# Fitting a minibinder to gamma-glutamylcyclotransferase

On the gamma-glutamylcyclotransferase from Maritalea, this binder covers a surface of helices and loops, with charged residues scattered among greasy patches and a tyrosine-lined pocket nearby. The 67-residue minibinder lays two helices across the surface and reaches into the pocket with its tail.

Target sequence: MSTYFYFAYGSNLLNERLQNRCPTARPVANAFAPGYGVNFGKIGHDDHGGSGKGTIFKSDNANERVYGVVYEMHLEEASILDRIEGIHLTLPTTYIRDANFLVHTDAGDQFQTVTYIAEPDQTPPKPYQWYWALCLSGAIQNDLPKAHQEHLASFEHMPDPDPQRPGKLEAEMLLKKAGFDYLLGPEAA

Starting binder: NKIMTKEEVEEKMEKIEELREEILELVEEGEKSPNGEPSPETLEKILNLRDQILEILEEIGDYFDDN

Computed backbone of the complex, before any changes:
């Protein structure tokens, strides 16, 4: 089956998270985009004003880098991934698909990837703890540079106001399965 | 929005894992074929299993905006 490359920099950094949606996804490289930063400035779509969600932006600092994971994807999963990333919603806060996103390895290899980018809000809500934990756990699991792991860990986050949200429960189960439930703090059990 | 017990979410996650395992087996069969592609019948099965996973994910909700 034909394949393409997807660059993940948010909660899909955790392999189990992406594979729960795109069963055949495989991590193939750690990579970075020079001149980009990462934050939780995308406005989420849930009823509570949403979690801040991951996005990337062109940085004023040319030496800044966003690190992430290049996944090899079957083409048949492309429509599923697009739907999961919500591009069909076409709201001002919706991710925009970029099929020509160039990333690099430390060894000097290059990948032309698909990724999803939203314009960061100036005053976004904090990410929910479970969403932040998915991003950080994926960075740890894939051995992204320590400075990048520390950068992700430094973001303020908040408890999800709905402790029984099915998506929170799903995320917590994935984190536990992958050995990262320690990131969830005292209420996670 | 949707109301589920923790046990219901666990059952759905187990079902997704079963569907994923089935998809991986079918993909492997297709890769071993003479042209490296699944038969039309096998591809139809794969796509149906992926649709089932998507239906379960939509029942859980709040899975969007991962990247």
């Amino acid at each position: 089956m034909s394949t393409y490359f997807y660059f993940a920099y948010g909660s899909n950094l955790l392999n189990e998270r992406l594979q729960n949606r795109c069963p055949t996804a495989r991590p193939v490289a750690n990579a970075f985009a020079p001149g980009y930063g990462v934050n939780f400035g995308k406005i989420g779509h849930d009823d509570h004003g949403g979690s801040g969600k991951g996005t990337i932006f062109k940085s004023d600092n040319a030496n800044e880098r966003v690190y992430g994971v290049v996944y090899e994807m079957h083409l048949e999963e492309a429509s599923i991934l697009d739907r999961i990333e919500g591009i069909h919603l076409t709201l001002p806060t919706t991710y925009i698909r970029d099929a020509n996103f160039l990333v690099h390895t430390d060894a000097g290899d290059q990948f032309q990837t698909v990724t999803y980018i939203a314009e960061p809000d100036q005053t976004p809500p904090k990410p929910y703890q479970w969403y932040w934990a998915l991003c950080l756990s994926g960075a740890i699991q894939n051995d992204l540079p320590k400075a990048h792991q520390e950068h992700l860990a430094s973001f303020e986050h908040m408890p999800d106001p709905d402790p029984q949200r099915p998506g929170k429960l799903e995320a917590e189960m994935l984190l536990k399965k992958a050995g990262f439930d320690y990131l969830l703090g005292p209420e996670a059990a | 929005n949707k109301i589920m017990t923790k046990e219901e979410v666990e059952e759905k996650m187990e079902k997704i894992e079963e569907l994923r395992e089935e998809i991986l087996e079918l993909v492997e069969e297709g890769e071993k074929s003479p042209n490296g592609e699944p038969s039309p019948e096998t591809l139809e099965k794969i796509l149906n299993l992926r649709d089932q996973i998507l239906e379960i994910l939509e029942e859980i909700g709040d899975y969007f905006d991962d990247n």

All structures and binding outcomes here come from computed models of the complex, rather than from measurements. Each step makes several swaps in the parent, the best binder so far, and a variant becomes the new parent only if it ranks higher.

## The helix arginines and the tail

The first step changes arginine 20 to tyrosine and arginine 50 to glutamate, and is predicted to be severely damaging. In the parent, Arg20 hydrogen-bonds to the backbone of target Pro23, while Arg50 forms a salt bridge with target Glu77. The variant cannot be placed reliably, so its contacts are unknown, but a glutamate facing Glu77 would plausibly be repelled.

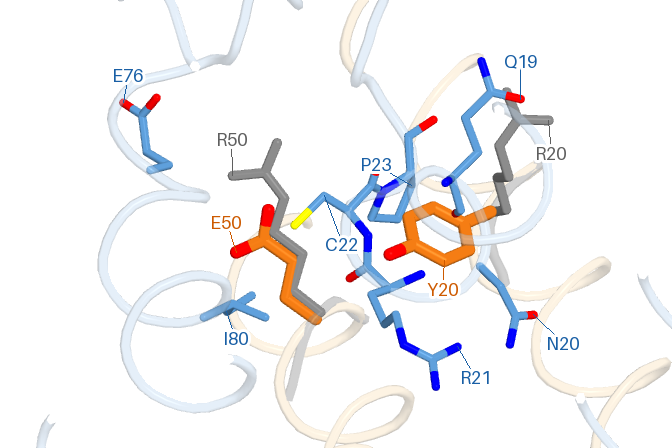
Arginine 20 to tyrosine and arginine 50 to glutamate, overlaid on the parent's pose near target Pro23, Glu76 and Ile80, with old side chains gray, new ones orange and target residues blue. Here and below, any dashes link polar atoms that lie close in one sampled model; the text follows the consensus of the predictions, so the two can differ.

Arginine 20 to methionine, with tyrosine 63 to histidine, ranks far lower. Met20 stays against target Pro23 but cannot make arginine's hydrogen bond. His63 leaves target Ile84 to bond with Arg21 and Glu170. Trading a hydrophobic contact for polar ones may be costly, though either swap could be responsible.

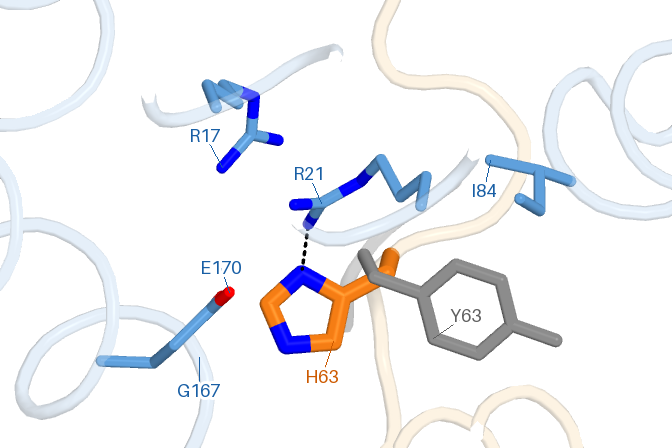
Tyrosine 63 to histidine, with target Arg21, Ile84 and Glu170.

Changing glutamate 58 to aspartate and asparagine 67 to isoleucine is predicted to be very damaging. The shorter Asp58 loses the salt bridge to target Arg83. Ile67 still occupies the pocket, but lacks the amide that bonded to target Tyr6, Tyr9 and the Tyr116 backbone, which may leave those polar groups unsatisfied.

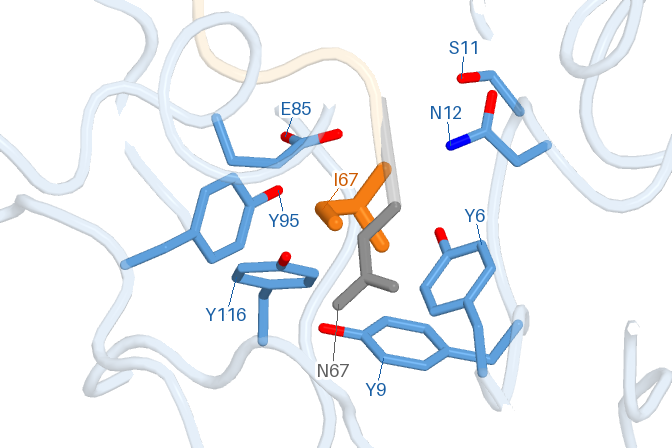
Asparagine 67 to isoleucine among target Tyr6, Tyr9, Tyr95 and Tyr116.

The next step combines isoleucine 3 to asparagine, glycine 61 to asparagine, tyrosine 63 to proline and phenylalanine 64 to isoleucine. It is predicted to be advantageous, and becomes the parent. Asn61 adds a hydrogen bond to target Glu170, and Pro63 rests on Leu89 instead of Ile84. Ile64 keeps the contact with target Ile84 but loses a backbone bond to Lys53. Position 3 stays off the interface. Proline may also stiffen the tail, but no swap can be credited alone.

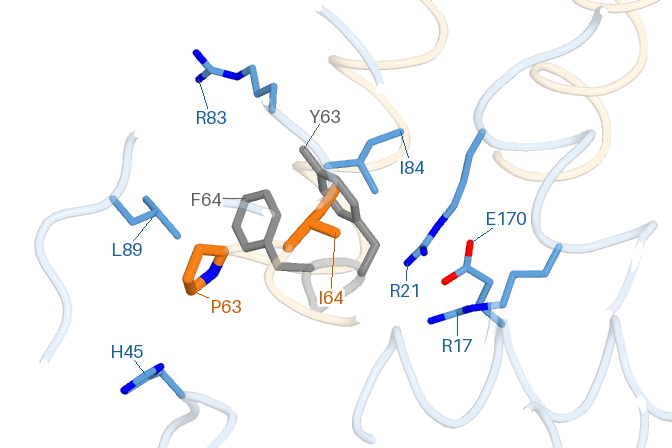
Tyrosine 63 to proline and phenylalanine 64 to isoleucine, near target Ile84 and Leu89.

## Along both helices

Methionine 4 to tryptophan, lysine 6 to valine, methionine 13 to serine and leucine 43 to arginine together rank far lower. Met13 lay across target Glu170, Met173 and Leu174, whereas serine reaches only Met173, a residue that Val6 no longer meets. Trp4 stays on target Pro166, and Arg43 gains a salt bridge to Glu76. Thinner cover of the greasy patch is a likely cost.

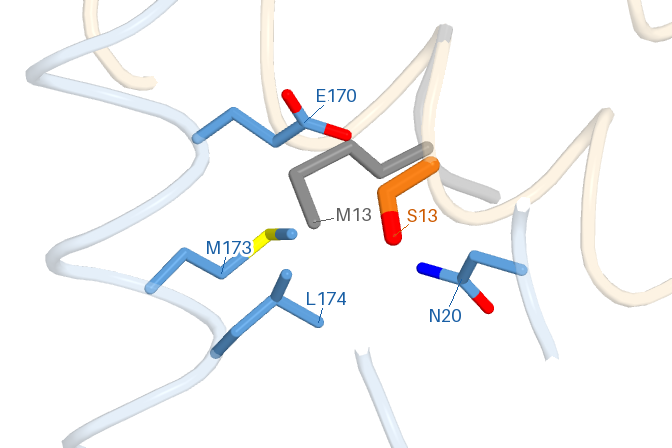
Methionine 13 to serine, facing target Glu170, Met173 and Leu174.

Isoleucine 16 to leucine and glutamate 58 to aspartate are predicted to be tolerated, leaving the parent in place. Leu16 only grazes target Asn20, where isoleucine sat closer. This time Asp58 keeps the bridge to target Arg83, which suggests that the earlier loss owed more to Ile67, although the parent has since changed.

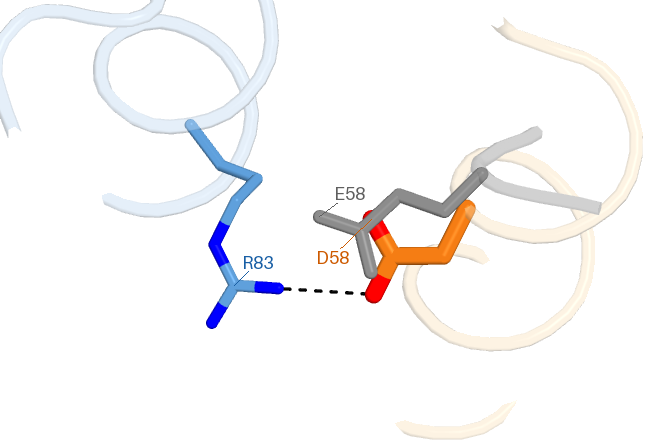
Glutamate 58 to aspartate beside target Arg83.

With glutamate 10 to lysine and arginine 50 to tyrosine, the ranking holds level. Lys10 lies on target Met173 as glutamate did, presumably using its carbon chain. Tyr50 replaces the salt bridge to target Glu77 with a hydrogen bond and still covers Ile80. A bulky hydrogen-bond donor seems sufficient here, even without a charge.

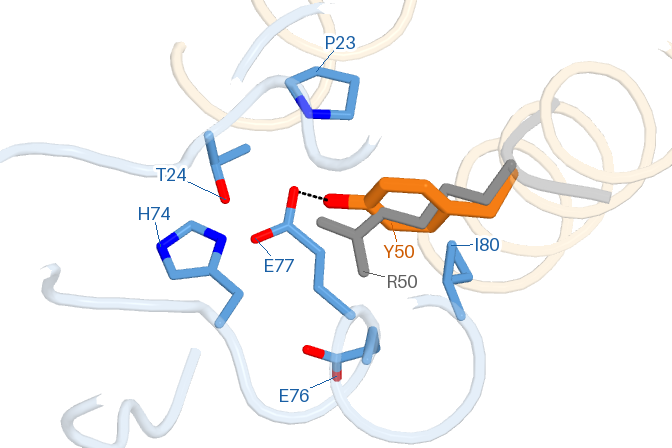
Arginine 50 to tyrosine, with target Pro23, Glu77 and Ile80.

Arginine 20 to serine, paired with leucine 24 to phenylalanine, is also predicted to be tolerated. Serine gives up target Gln19 but still meets Pro23, and Phe24 spreads from Thr24 onto Pro23 as well. The ring may compensate, or Arg20 may simply be dispensable, which would point to its partner swaps in the earlier losses.

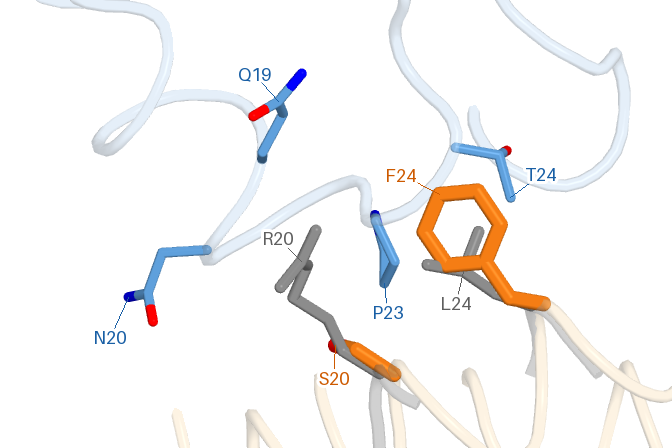
Arginine 20 to serine and leucine 24 to phenylalanine, over target Gln19, Pro23 and Thr24.

Aspartate 51 to alanine and leucine 57 to asparagine give a design that ranks higher and takes over as parent. Asn57 keeps leucine's contact with target Arg21 and adds a hydrogen bond to the Asn20 backbone. Position 51 makes no lasting contact either way, though alanine generally favors a helix. Nearby, binder Arg50 gains a bond to target His74, and binder Ile53 settles on Pro23. Either swap could be behind the gain.

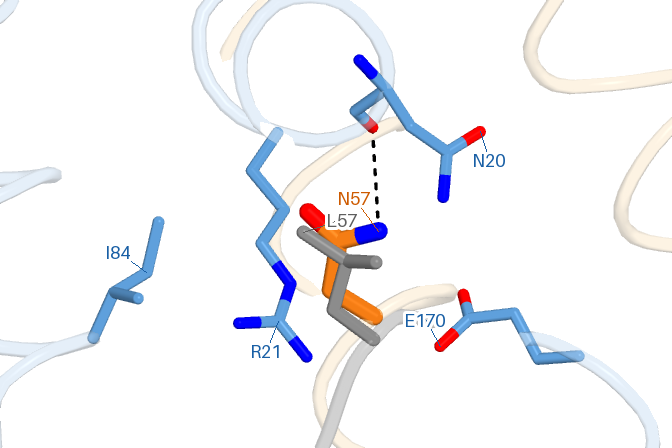
Leucine 57 to asparagine, next to target Asn20 and Arg21.

Valine 27 to proline plus isoleucine 53 to glutamate is predicted to be highly damaging. Pro27 loses valine's contacts with target Met1 and His74, and proline tends to disrupt a helix. Glu53 lets go of target Arg21 and puts a charge against the nonpolar ring of Pro23. Both changes could hurt, and the binder's two interface arginines lose hydrogen bonds too.

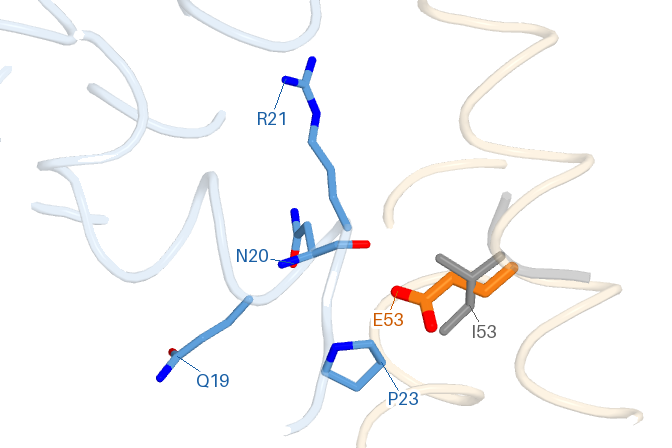
Isoleucine 53 to glutamate, near target Arg21 and Pro23.

A step with lysine 2 to arginine, methionine 13 to lysine, isoleucine 16 to glutamine and isoleucine 60 to glutamine ranks far lower. In the parent, Lys2 pairs with target Asp47, Met13 covers the Met173 patch, Ile16 meets Asn20, and Ile60 lies on Pro166 and Glu170. No trustworthy arrangement emerges for the variant, perhaps because so much of the hydrophobic face turns polar at once.

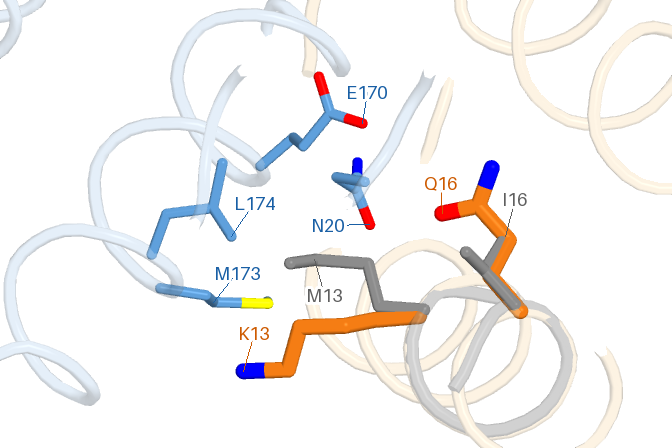
Methionine 13 to lysine and isoleucine 16 to glutamine, overlaid on the parent's pose by target Asn20, Met173 and Leu174.

## The edges of the footprint

Valine 9 to serine and aspartate 65 to glutamate are predicted to be damaging. Val9 nestled among target Pro166, Leu169, Glu170 and Met173, of which serine keeps only Leu169. Glu65 preserves the salt bridge to target Lys42 and, though it leaves Leu89, adds hydrogen bonds. The lost valine contacts therefore look the likelier cause.

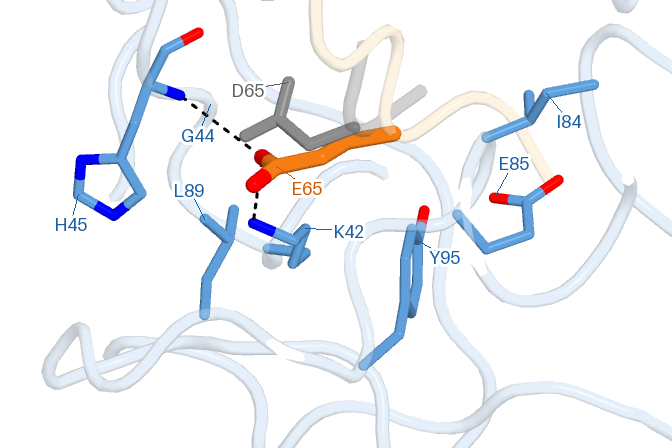
Aspartate 65 to glutamate, with target Lys42, His45, Ile84 and Tyr95.

Isoleucine 46 to leucine and leucine 47 to tyrosine leave the rank essentially unchanged. Ile46 brushed target Glu76 and Leu47 leaned on it, while neither replacement holds a contact. This edge appears to contribute little.

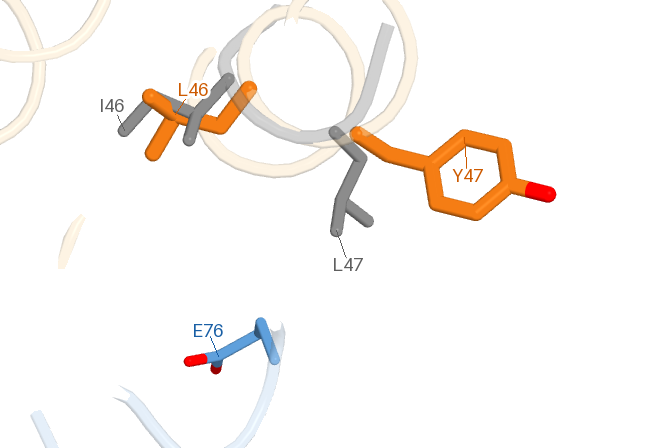
Isoleucine 46 to leucine and leucine 47 to tyrosine, near target Glu76.

Taking isoleucine 16 to valine and asparagine 57 to glycine is predicted to be tolerated, and the parent stays. Val16 still meets target Asn20, but Gly57 loses both the bond to that residue's backbone and the contact with Arg21. Asparagine's hydrogen bond thus seems nonessential, and an uncertain explanation for the earlier gain.

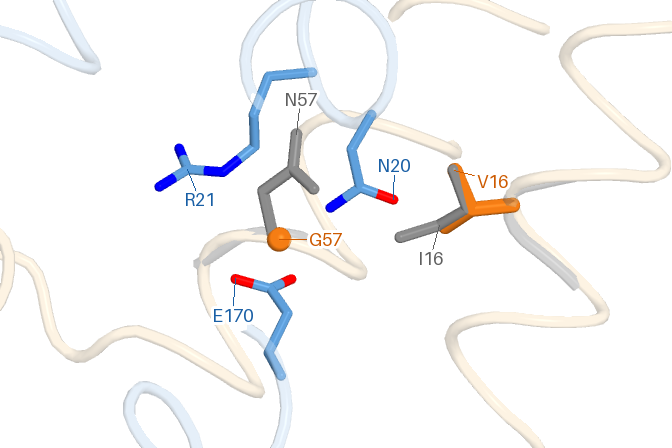
Isoleucine 16 to valine and asparagine 57 to glycine, by target Asn20 and Arg21.

Glutamate 10 to aspartate, glutamate 37 to aspartate, leucine 47 to glutamate and isoleucine 60 to tyrosine rank lower as a set. Asp10 gains a salt bridge to target Lys177, position 37 still just skims Met1, and Glu47 draws back from Glu76. Tyr60 loses isoleucine's snug fit against target Pro166 and Glu170. The whole binder shifts, possibly because the ring is too large for that spot.

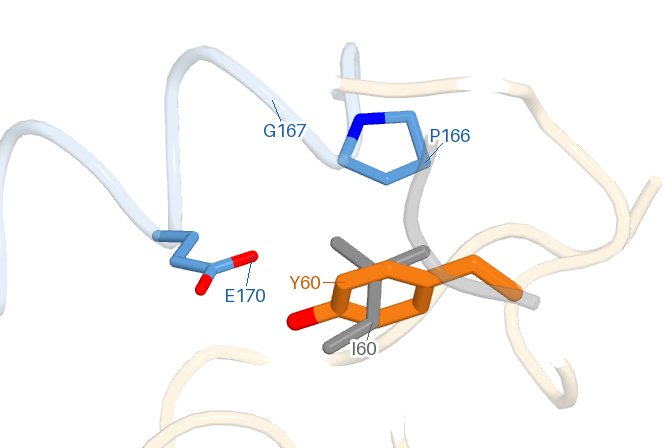
Isoleucine 60 to tyrosine, with target Pro166, Gly167 and Glu170.

## The tail and the helix contacts beside it

Methionine 4 to leucine, methionine 13 to glutamate, isoleucine 46 to asparagine and isoleucine 64 to aspartate are predicted to be strongly damaging. Leu4 stays on target Pro166, and Asn46 loses only a marginal contact. Glu13 bonds to target Asn20, but abandons Met173 and Leu174 and sits near the like charge of Glu170. Asp64 leaves target Ile84 to pair with Lys42. The new polar links apparently cannot replace the hydrophobic contacts.

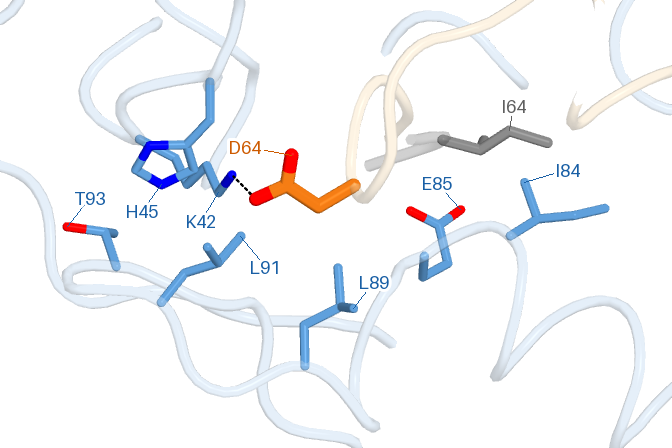
Isoleucine 64 to aspartate, with target Lys42, Ile84 and Leu89.

Combining isoleucine 23 to methionine, leucine 24 to alanine, isoleucine 60 to valine and aspartate 66 to glutamate ranks far lower. Met23 keeps target Pro23, but Ala24 falls short of Thr24 and Val60 hardly reaches Pro166. Glu66 trades aspartate's salt bridges with target Arg17 and Arg21 for a link to Lys42. The longer acid probably fits the arginine site poorly, although the smaller helix residues may share the blame.

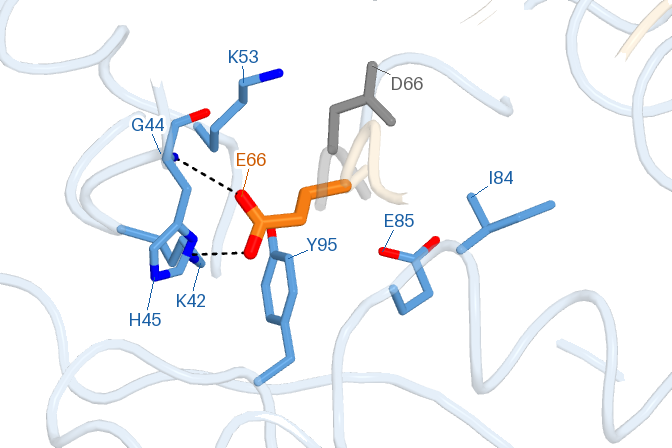
Aspartate 66 to glutamate, among target Lys42, Glu85 and Tyr95.

Isoleucine 16 to leucine, glutamate 37 to valine, leucine 43 to arginine and asparagine 67 to tyrosine are predicted to be damaging. Leu16 still meets target Asn20, and positions 37 and 43 lose only faint contacts. Tyr67 gives up asparagine's bonds to target Tyr6, Tyr9 and Tyr116, lying instead along Ile84, Gly86 and Leu89. It seems too bulky for the pocket.

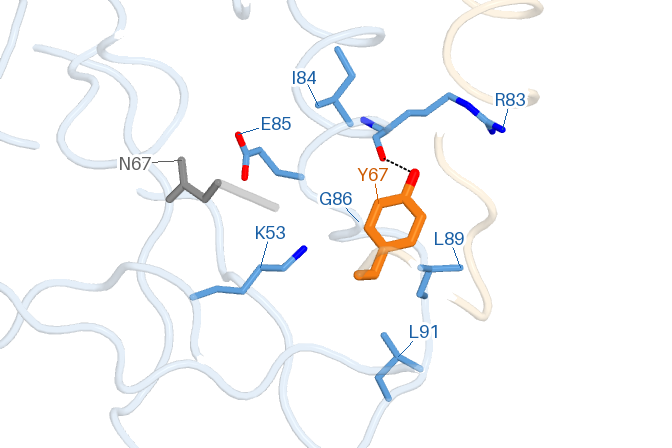
Asparagine 67 to tyrosine, with the parent overlaid on the new pose near target Ile84, Glu85 and Leu89.

## The whole interface

The best design carries isoleucine 3 to asparagine, aspartate 51 to alanine, leucine 57 to asparagine, glycine 61 to asparagine, tyrosine 63 to proline and phenylalanine 64 to isoleucine. It ranks far higher than the start, and its interface is modelled with confidence.

Final binder: NKNMTKEEVEEKMEKIEELREEILELVEEGEKSPNGEPSPETLEKILNLRAQILEINEEINDPIDDN

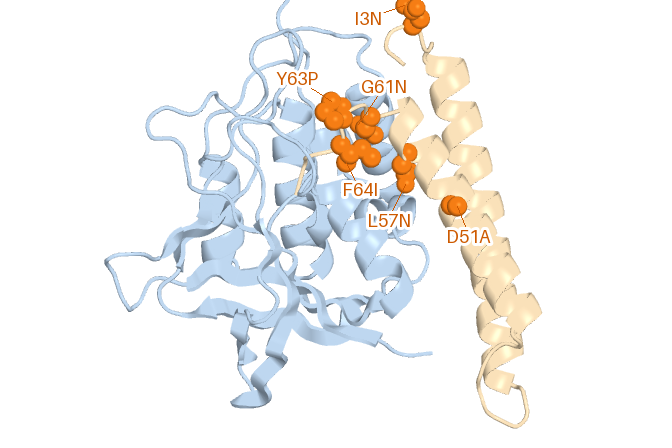
The final complex, with the target pale blue, the binder pale orange and side chains that differ from the start as orange spheres.

Because swaps come in groups, preferences at single positions are inferences. The predictions favor hydrophobic binder residues of moderate size: Val9, Met13 and Ile60 over the target surface from Pro166 to Leu174, Ile53 on target Pro23, and Val27 by target His74. Binder position 50 suits a large hydrogen-bond donor, arginine or tyrosine, facing target Glu77.

In the tail, they favor Asn61 toward target Glu170, Pro63 and Ile64 against target Leu89 and Ile84, the short acid Asp66 at target Arg17 and Arg21, and the small amide Asn67 in the tyrosine pocket. Binder positions 10, 16, 20, 46, 47 and 57 look more forgiving.

The changes to avoid, on these predictions, are small or charged residues in the hydrophobic contacts, an acid at binder position 50, proline within the first helix, and larger side chains at binder positions 60, 66 and 67.